# Swapping residues in a nanobody against a ChsH2 OB-fold protein

The target is a ChsH2 C-terminal OB-fold domain-containing protein from Pseudomonadota. Its site combines a stretch of strands, bearing both nonpolar and polar side chains, with loops that display aromatic residues, a proline and an arginine.

Target sequence: MENAKKSPLGVYNEHLQRGELAYQFSPEAGQPVFYPRVICPYTGSENLEWRISKGLGTVHATTVVHPAQGEPYNVCLVDLDEGFRLMSRVEDMDPMAVKIGQRVRFRAHHPGGDEAPIPVFTALEG

Starting nanobody (VHH), 112 residues: EVQLVESGGGLVQAGGSLRLSCVASGIEIEYDMMAWYRQPPGNERDWVATIHGGMAMYADSVKGRFTVSRDNAKNTLYLQMNSLEPEDTATYYCWDEDYKIWGQGTLVTVSS

The predicted pose of the binder on its target:
């Protein structure tokens, strides 16, 4: 008897554990699909394929969060070259220096302990 | 049929407040990346705010004045706009990133 099947989010997180940014693609629509899901938003079918992003993207939107405690940090929307968008942050640079149009590269960030990895980005050049 | 329908726009004096609503039908928006954009007269559509899960982010020009939120029971996205300035005058659009659909827009005019 099979145990519970892996959810789309479970598959996505397993790829992150391996340092891969997985996404889904709808062959019927010819479009990437992100965030992980069972049903294609374009067609209503379950016909979605897993693919691995090359991890290259462009900052679509960016802001700096100034918490009451701790250092300021960047939050951004990144457009991956494959045509999907995600909310993340650019690390290893001055958060105030992140600009719309900046080229970035994916990195899996492992917070440690029991926490799942999350996608982050670094400046592609510099 | 999948639709996003914005409402709540209108004429308001500088310093005033408005709350915009975006009601979704034909889809549930609870887990989608939802956003507000605005198009000032004669200009391109600019990003305003995005909400996904429990996280929200804002353009620098509206940070501290605007709040995006959603009511999943009503399948509705909100934009609370406070301390409005004439530069906030624009048509405001709701966007669902997951479905790649726009609403029709709602006009906000801020008078000085």
């Amino acid at each position: 008897m099979e145990n519970a099947k892996k959810s789309p989010l479970g598959v996505y997180n397993e790829h992150l554990q391996r340092g891969e940014l997985a996404y889904q693609f709808s062959p019927e629509a010819g479009q990437p699909v992100f965030y992980p899901r069972v049903i294609c938003p374009y067609t209503g079918s379950e016909n979605l394929e897993w693919r691995i992003s090359k991890g290259l993207g462009t900052v679509h939107a960016t802001t700096v969060v100034h918490p009451a405690q701790g250092e300021p940090y960047n939050v951004c929307l990144v457009d991956l070259d494959e045509g999907f968008r995600l909310m993340s942050r650019v690390e290893d640079m001055d958060p105030m220096a992140v600009k719309i149009g900046q080229r970035v590269r994916f990195r899996a960030h492992h917070p440690g302990g029991d926490e799942a990895p999350i996608p982050v980005f670094t400046a592609l050049e510099g | 049929e999948v639709q996003l329908v914005e409402s709540g726009g209108g004429l308001v004096q500088a310093g005033g407040s408005l709350r915009l609503s975006c009601v979704a039908s034909g889809i549930e928006i609870e887990y989608d990346m939802m956003a507000w954009y605005r198009q000032p007269p004669g200009n391109e559509r600019d990003w305003v705010a995005t909400i996904h899960g429990g996280m929200a982010m804002y353009a620098d020009s509206v940070k501290g004045r605007f709040t995006v939120s959603r009511d999943n029971a009503k399948n509705t996205l909100y934009l609370q706009m406070n301390s409005l300035e004439p530069e906030d005058t624009a048509t405001y659009y709701c966007w669902d990133e997951d479905y790649k659909i726009w609403g029709q827009g709602t006009l906000v005019t801020v008078s000085s």

All structures and binding changes here are computed from predicted interfaces, not measured. Numbering runs sequentially along each chain and follows no antibody scheme. Each step is compared with the reference, the best design so far, beginning with the starting nanobody.

## Step 1: M57G

If the M57G variant were made, would it lose grip on the target?

Result: Yes, its grip is predicted to loosen. In the binder's CDR2, M57 lies against target strand residues T63, V75, C76, L77 and M87. Glycine has no side chain to cover this largely nonpolar patch, which probably explains the loss, though the variant cannot be placed reliably. The reference stands.

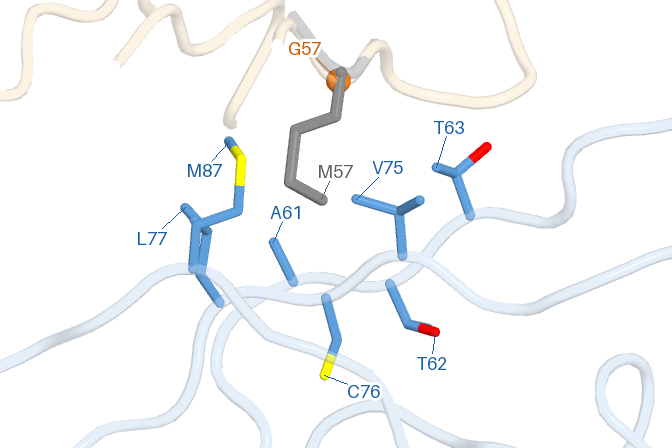
M57G near target T63, V75, C76, L77 and M87, with the old side chain gray, the new residue orange and the target's residues blue. The close-ups each come from a single predicted structure, whose polar contacts are dashed; some don't hold up in repeat predictions, and the text doesn't count them.

## Step 2: D32V+K100S

Can I make D32V+K100S without losing binding?

Result: No, predicted binding drops sharply. Binder D32 in CDR1 forms a salt bridge with target R37, while binder K100 in CDR3 rests on target Y42. Valine offers arginine no polar partner, and serine may be too short to reach the ring. With no dependable pose, either swap could be responsible, and neither is kept.

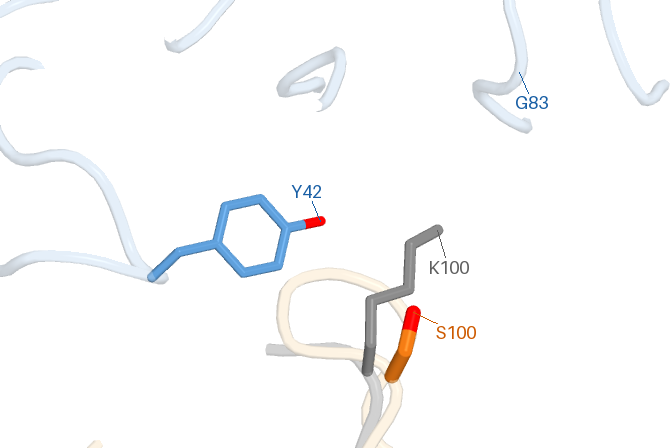
K100S near target Y42 and G83, with the variant laid onto the reference pose.

## Step 3: M57Y

Would M57Y tighten or loosen the grip on the target?

Result: Loosen it greatly, by prediction. The variant has no clear placement, but a rigid ring with a hydroxyl plausibly fits the patch around target L77 and M87 less well than flexible methionine. The binder keeps M57.

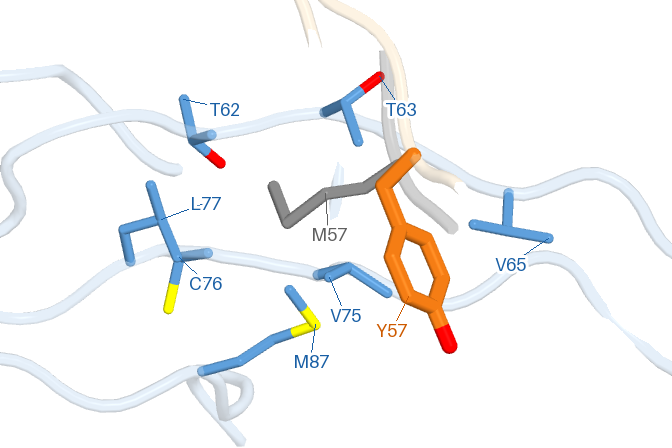
M57Y among target T63, V65, V75, L77 and M87.

## Step 4: Y31W+E97Q

Suppose Y31W+E97Q were introduced. What would happen to binding?

Result: It is predicted to improve. In CDR3, binder Q97 still lies against target R85, with a hydrogen bond replacing glutamate's salt bridge. Binder position 31 in CDR1 makes no consistent contact before or after, and binder K100 gains a hydrogen bond to target Y42. A neutral amide seems sufficient beside this arginine, though the credit belongs to the pair. This variant becomes the reference.

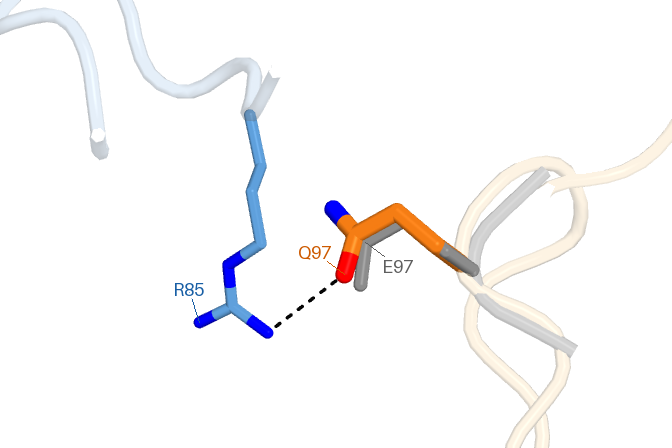
E97Q beside target R85.

## Step 5: D32Y+M57I

If the D32Y+M57I variant were made, would it lose grip?

Result: Yes, its modelled grip is far looser. In this reference, binder D32 only grazes target R37, while binder M57 still covers the strand patch. Tyrosine may crowd the target loop, and isoleucine branches near the backbone and lacks methionine's reach. No reliable pose emerges to test either idea, and both swaps are dropped.

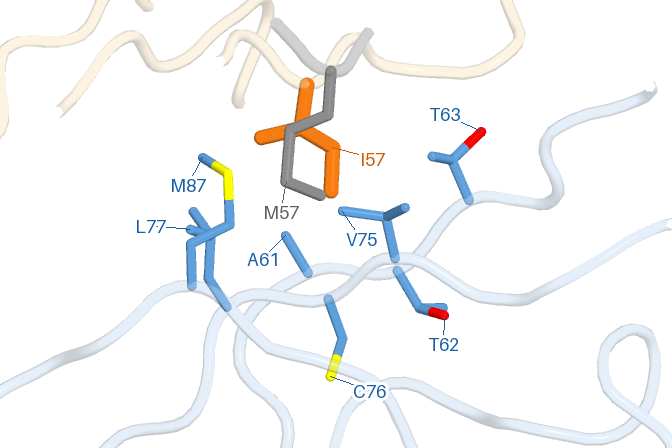
M57I among target T63, V75, C76, L77 and M87.

## Step 6: M57V+D98K

Can I make M57V+D98K and still keep binding?

Result: No, binding is expected to fall steeply. Valine shortens the side chain facing target V75, L77 and M87. In CDR3, binder D98 pairs with the positive charge of target R37, which might repel a lysine. The variant's contacts are uncertain and the two effects cannot be separated. The reference is unchanged.

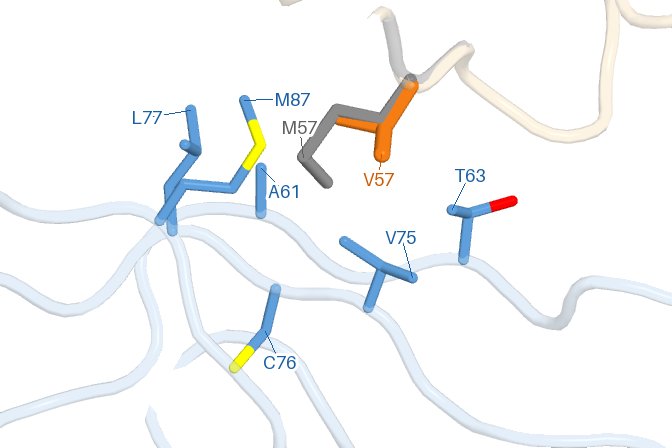
M57V near target V75, L77 and M87, with the variant laid onto the reference pose.

## Step 7: D98T+Y99I

Would D98T+Y99I tighten or loosen the grip?

Result: Tighten it, according to the prediction. Binder position 98 gives up its salt bridge with target R37. As threonine it sits against target P41 and hydrogen bonds through its backbone to target Y42. Binder I99 touches both of those residues, where tyrosine touched only the proline.

Closer packing on this loop may outweigh the loss of both the salt bridge and the hydrogen bond from binder K100 to target Y42. Both swaps enter the reference.

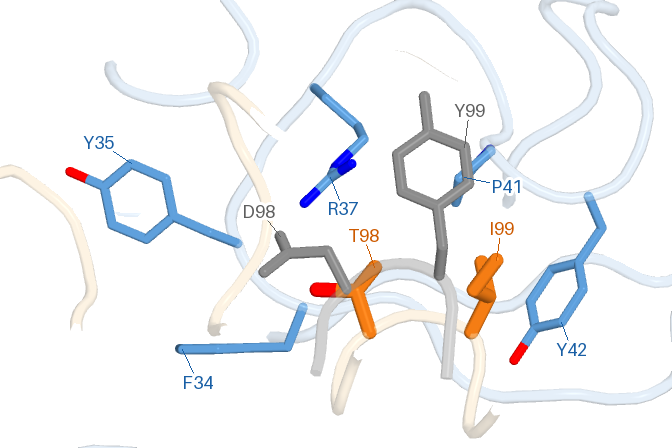
D98T+Y99I beside target F34, Y35, R37, P41 and Y42.

## Step 8: I27Y+D32F

Suppose the binder carried I27Y+D32F. How would binding change?

Result: It is predicted to weaken greatly. In CDR1, binder I27 just brushes target P41, and binder D32 has a salt bridge with target R37 in this reference. The added rings may be too bulky, and phenylalanine lacks an oxygen to bond with arginine. No trustworthy pose shows which swap matters, and both are discarded.

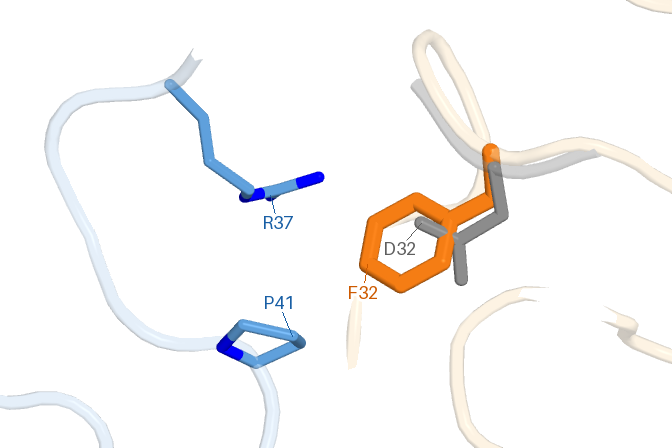
D32F near target R37 and P41.

## Step 9: M57Y

If M57Y were made in the current reference, would it lose grip?

Result: Yes, the computed grip is much looser. Binder M57 here contacts target V75, C76, L77 and M87, whereas the tyrosine variant finds no convincing placement. The revised CDR1 and CDR3 apparently do not compensate for the ring, so methionine stays.

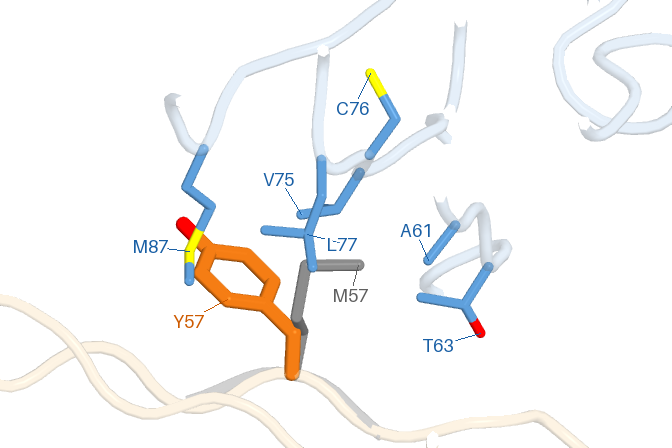
M57Y near target V75, C76, L77 and M87, with the variant laid onto the reference pose.

## Step 10: W31Y+Q97E

Can I introduce W31Y+Q97E without giving up binding?

Result: No, predicted binding drops. Binder E97 regains the salt bridge with target R85. Binder Y31 keeps the backbone hydrogen bond that tryptophan now makes to target R37, and also touches target Y35.

Elsewhere, binder M33 and M57 gain packing, but binder Y37 and Y58 lose hydrogen bonds to target H60 and T63 respectively, and binder T98 leaves target P41. This suggests a shift across the interface that costs more than it returns. The reference keeps W31 and Q97.

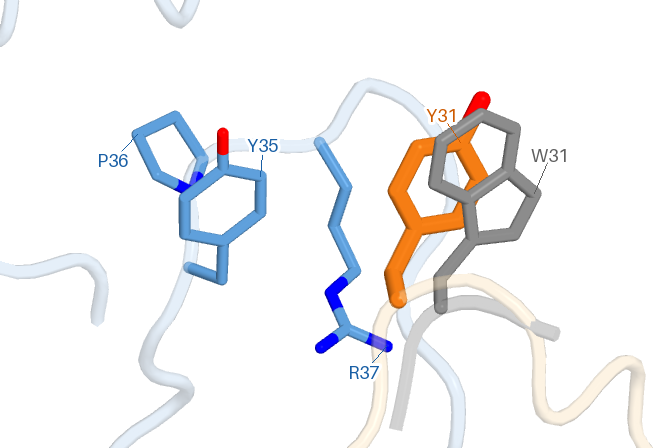
W31Y beside target Y35, P36 and R37.

## Step 11: T98W

Would T98W tighten or loosen the hold on the target?

Result: Loosen it by a wide margin, in the model. Binder T98 nestles against target P41, its backbone bonded to target Y42. Tryptophan is probably too large for that close approach, though its position cannot be established. Threonine stays.

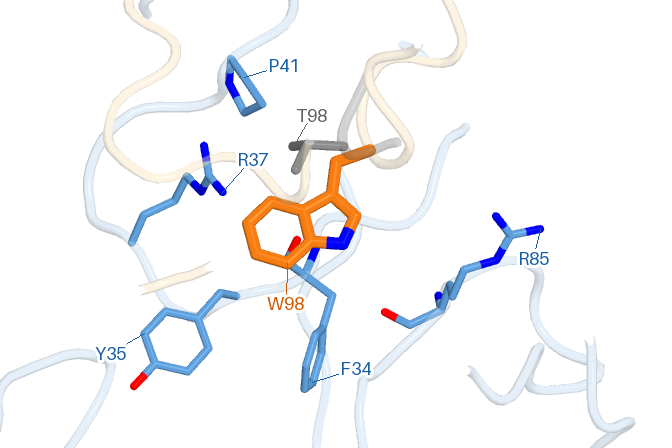
T98W near target F34, Y35, R37, P41 and R85, with the variant laid onto the reference pose.

## Step 12: D32N

Suppose D32N were introduced. What would binding do?

Result: It is expected to improve. Binder N32 hydrogen bonds to target R37 in place of aspartate's salt bridge, so a negative charge appears unnecessary. A preference for a small polar group would also fit the earlier losses with valine, tyrosine and phenylalanine, although each came with another swap. D32N joins the reference.

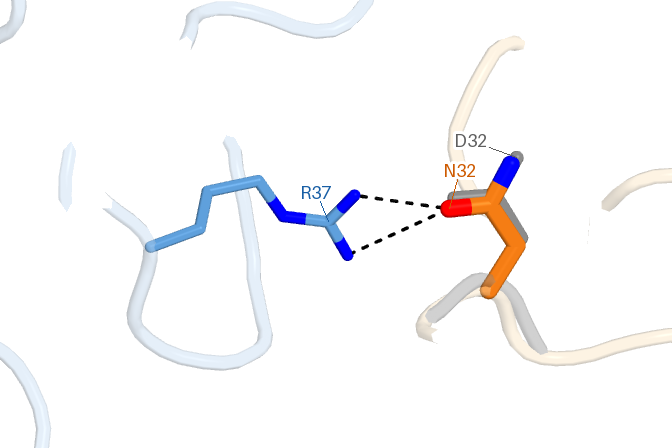
D32N beside target R37.

## Step 13: Y58I+A59M

If the Y58I+A59M variant were made, would it lose grip?

Result: No, its predicted grip tightens. In CDR2, binder position 58 keeps its backbone hydrogen bond to target T63, and position 59 makes no lasting contact either way. Neighboring binder D60 gains packing against target T63 and a hydrogen bond to the backbone of target V64. The pair may therefore act indirectly, by settling this stretch of chain. Both swaps are carried forward.

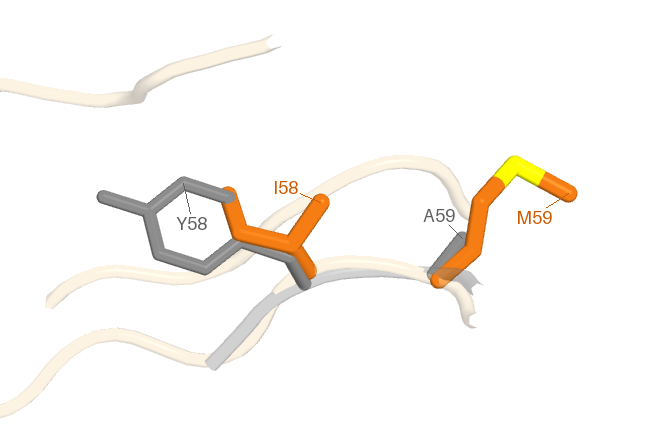
Y58I+A59M, with no target residue close enough to be drawn.

## Step 14: T50P+I58K

Can I make T50P+I58K without losing binding?

Result: No, computed binding falls a long way. In CDR2, binder T50 touches target L77, and the backbone of binder I58 bonds to target T63. Proline could distort the binder's strand, while lysine adds a charge nearby. Without a reliable pose, neither can be singled out, and neither is kept.

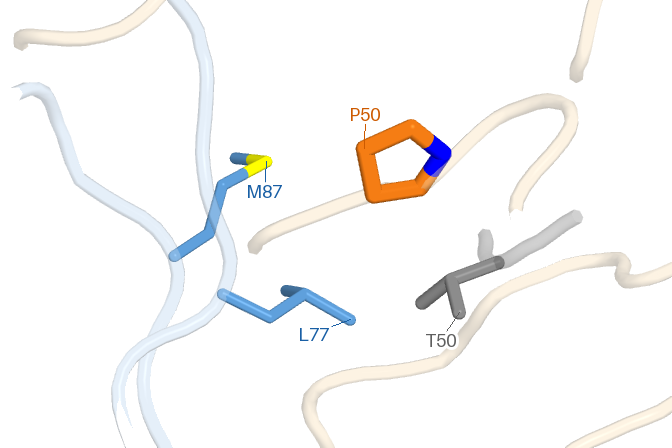
T50P near target L77 and M87.

## Step 15: M57W+Q97E

Would M57W+Q97E tighten or loosen the grip?

Result: It is predicted to loosen it greatly. Binder W57 retains methionine's contacts, adds target A61 and T62, and hydrogen bonds to the backbone of target V75. Binder E97 restores the salt bridge with target R85, and binder W47 and H52 gain contacts with target H60 and M87 respectively.

However, binder W31 and N32 lose their hydrogen bonds to target R37, and binder M33 leaves target L86. The pair may reseat the nanobody at CDR1's expense, so added local contacts need not make a better interface. The reference stands.

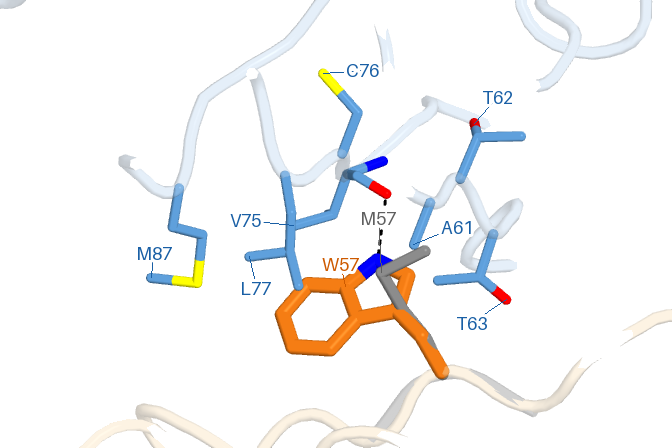
M57W among target A61, T62, V75, L77 and M87, with the old binder laid onto the new pose.

## Step 16: M57Y

Suppose M57Y were introduced into this reference. What would happen to binding?

Result: It is predicted to be far weaker. Binder M57 spans target T63, V75, C76, L77 and M87, and the tyrosine variant again lacks a dependable pose. The same loss in three backgrounds points to a poor local fit. The swap is dropped.

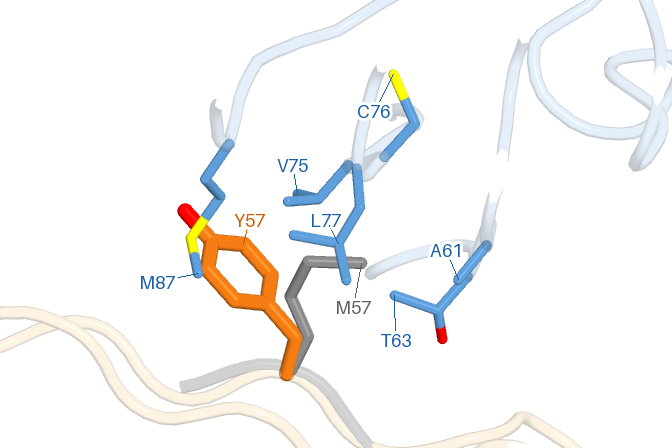
M57Y near target T63, V75, C76, L77 and M87, with the variant laid onto the reference pose.

## Which design comes out best?

The reference from step 13 does, carrying Y31W+D32N+Y58I+A59M+E97Q+D98T+Y99I. Its predicted binding is far better than the starting nanobody's, and its interface is modelled with confidence.

Final sequence: EVQLVESGGGLVQAGGSLRLSCVASGIEIEWNMMAWYRQPPGNERDWVATIHGGMAMIMDSVKGRFTVSRDNAKNTLYLQMNSLEPEDTATYYCWDQTIKIWGQGTLVTVSS

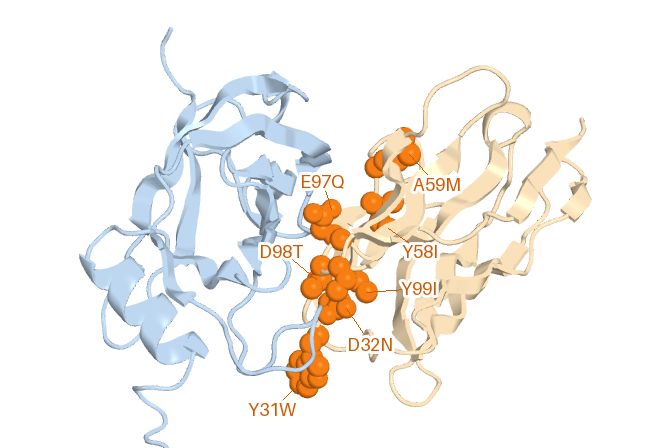
The whole final complex, with the target pale blue, the binder pale orange and the side chains that differ from the start as orange spheres.

## What does this target want from a binder?

On the strands, the predictions favor a long, flexible, nonpolar methionine at binder position 57, facing target V75, C76, L77 and M87. Binder M33, W47, T50 and M55 add packing around it. The binder's framework supplies hydrogen bonds, from Y37 to target H60 and R85, and from D60 and K63 to target T63 and V64, though no swap tests these positions.

Beside the target's arginines, the predictions favor neutral amides: binder N32 at target R37 and, in company with W31, binder Q97 at target R85. Against target P41 and Y42, they favor the compact, branched binder pair T98 and I99. Binder I58 and M59 also help as a pair, apparently indirectly.

The clearest things to avoid in the binder are glycine or tyrosine at 57 and tryptophan at 98, each of which lowers predicted binding alone. Isoleucine, valine or tryptophan at 57, valine or aromatics at 32, lysine at 98 and proline at 50 are also suspect, but that evidence comes only from paired swaps.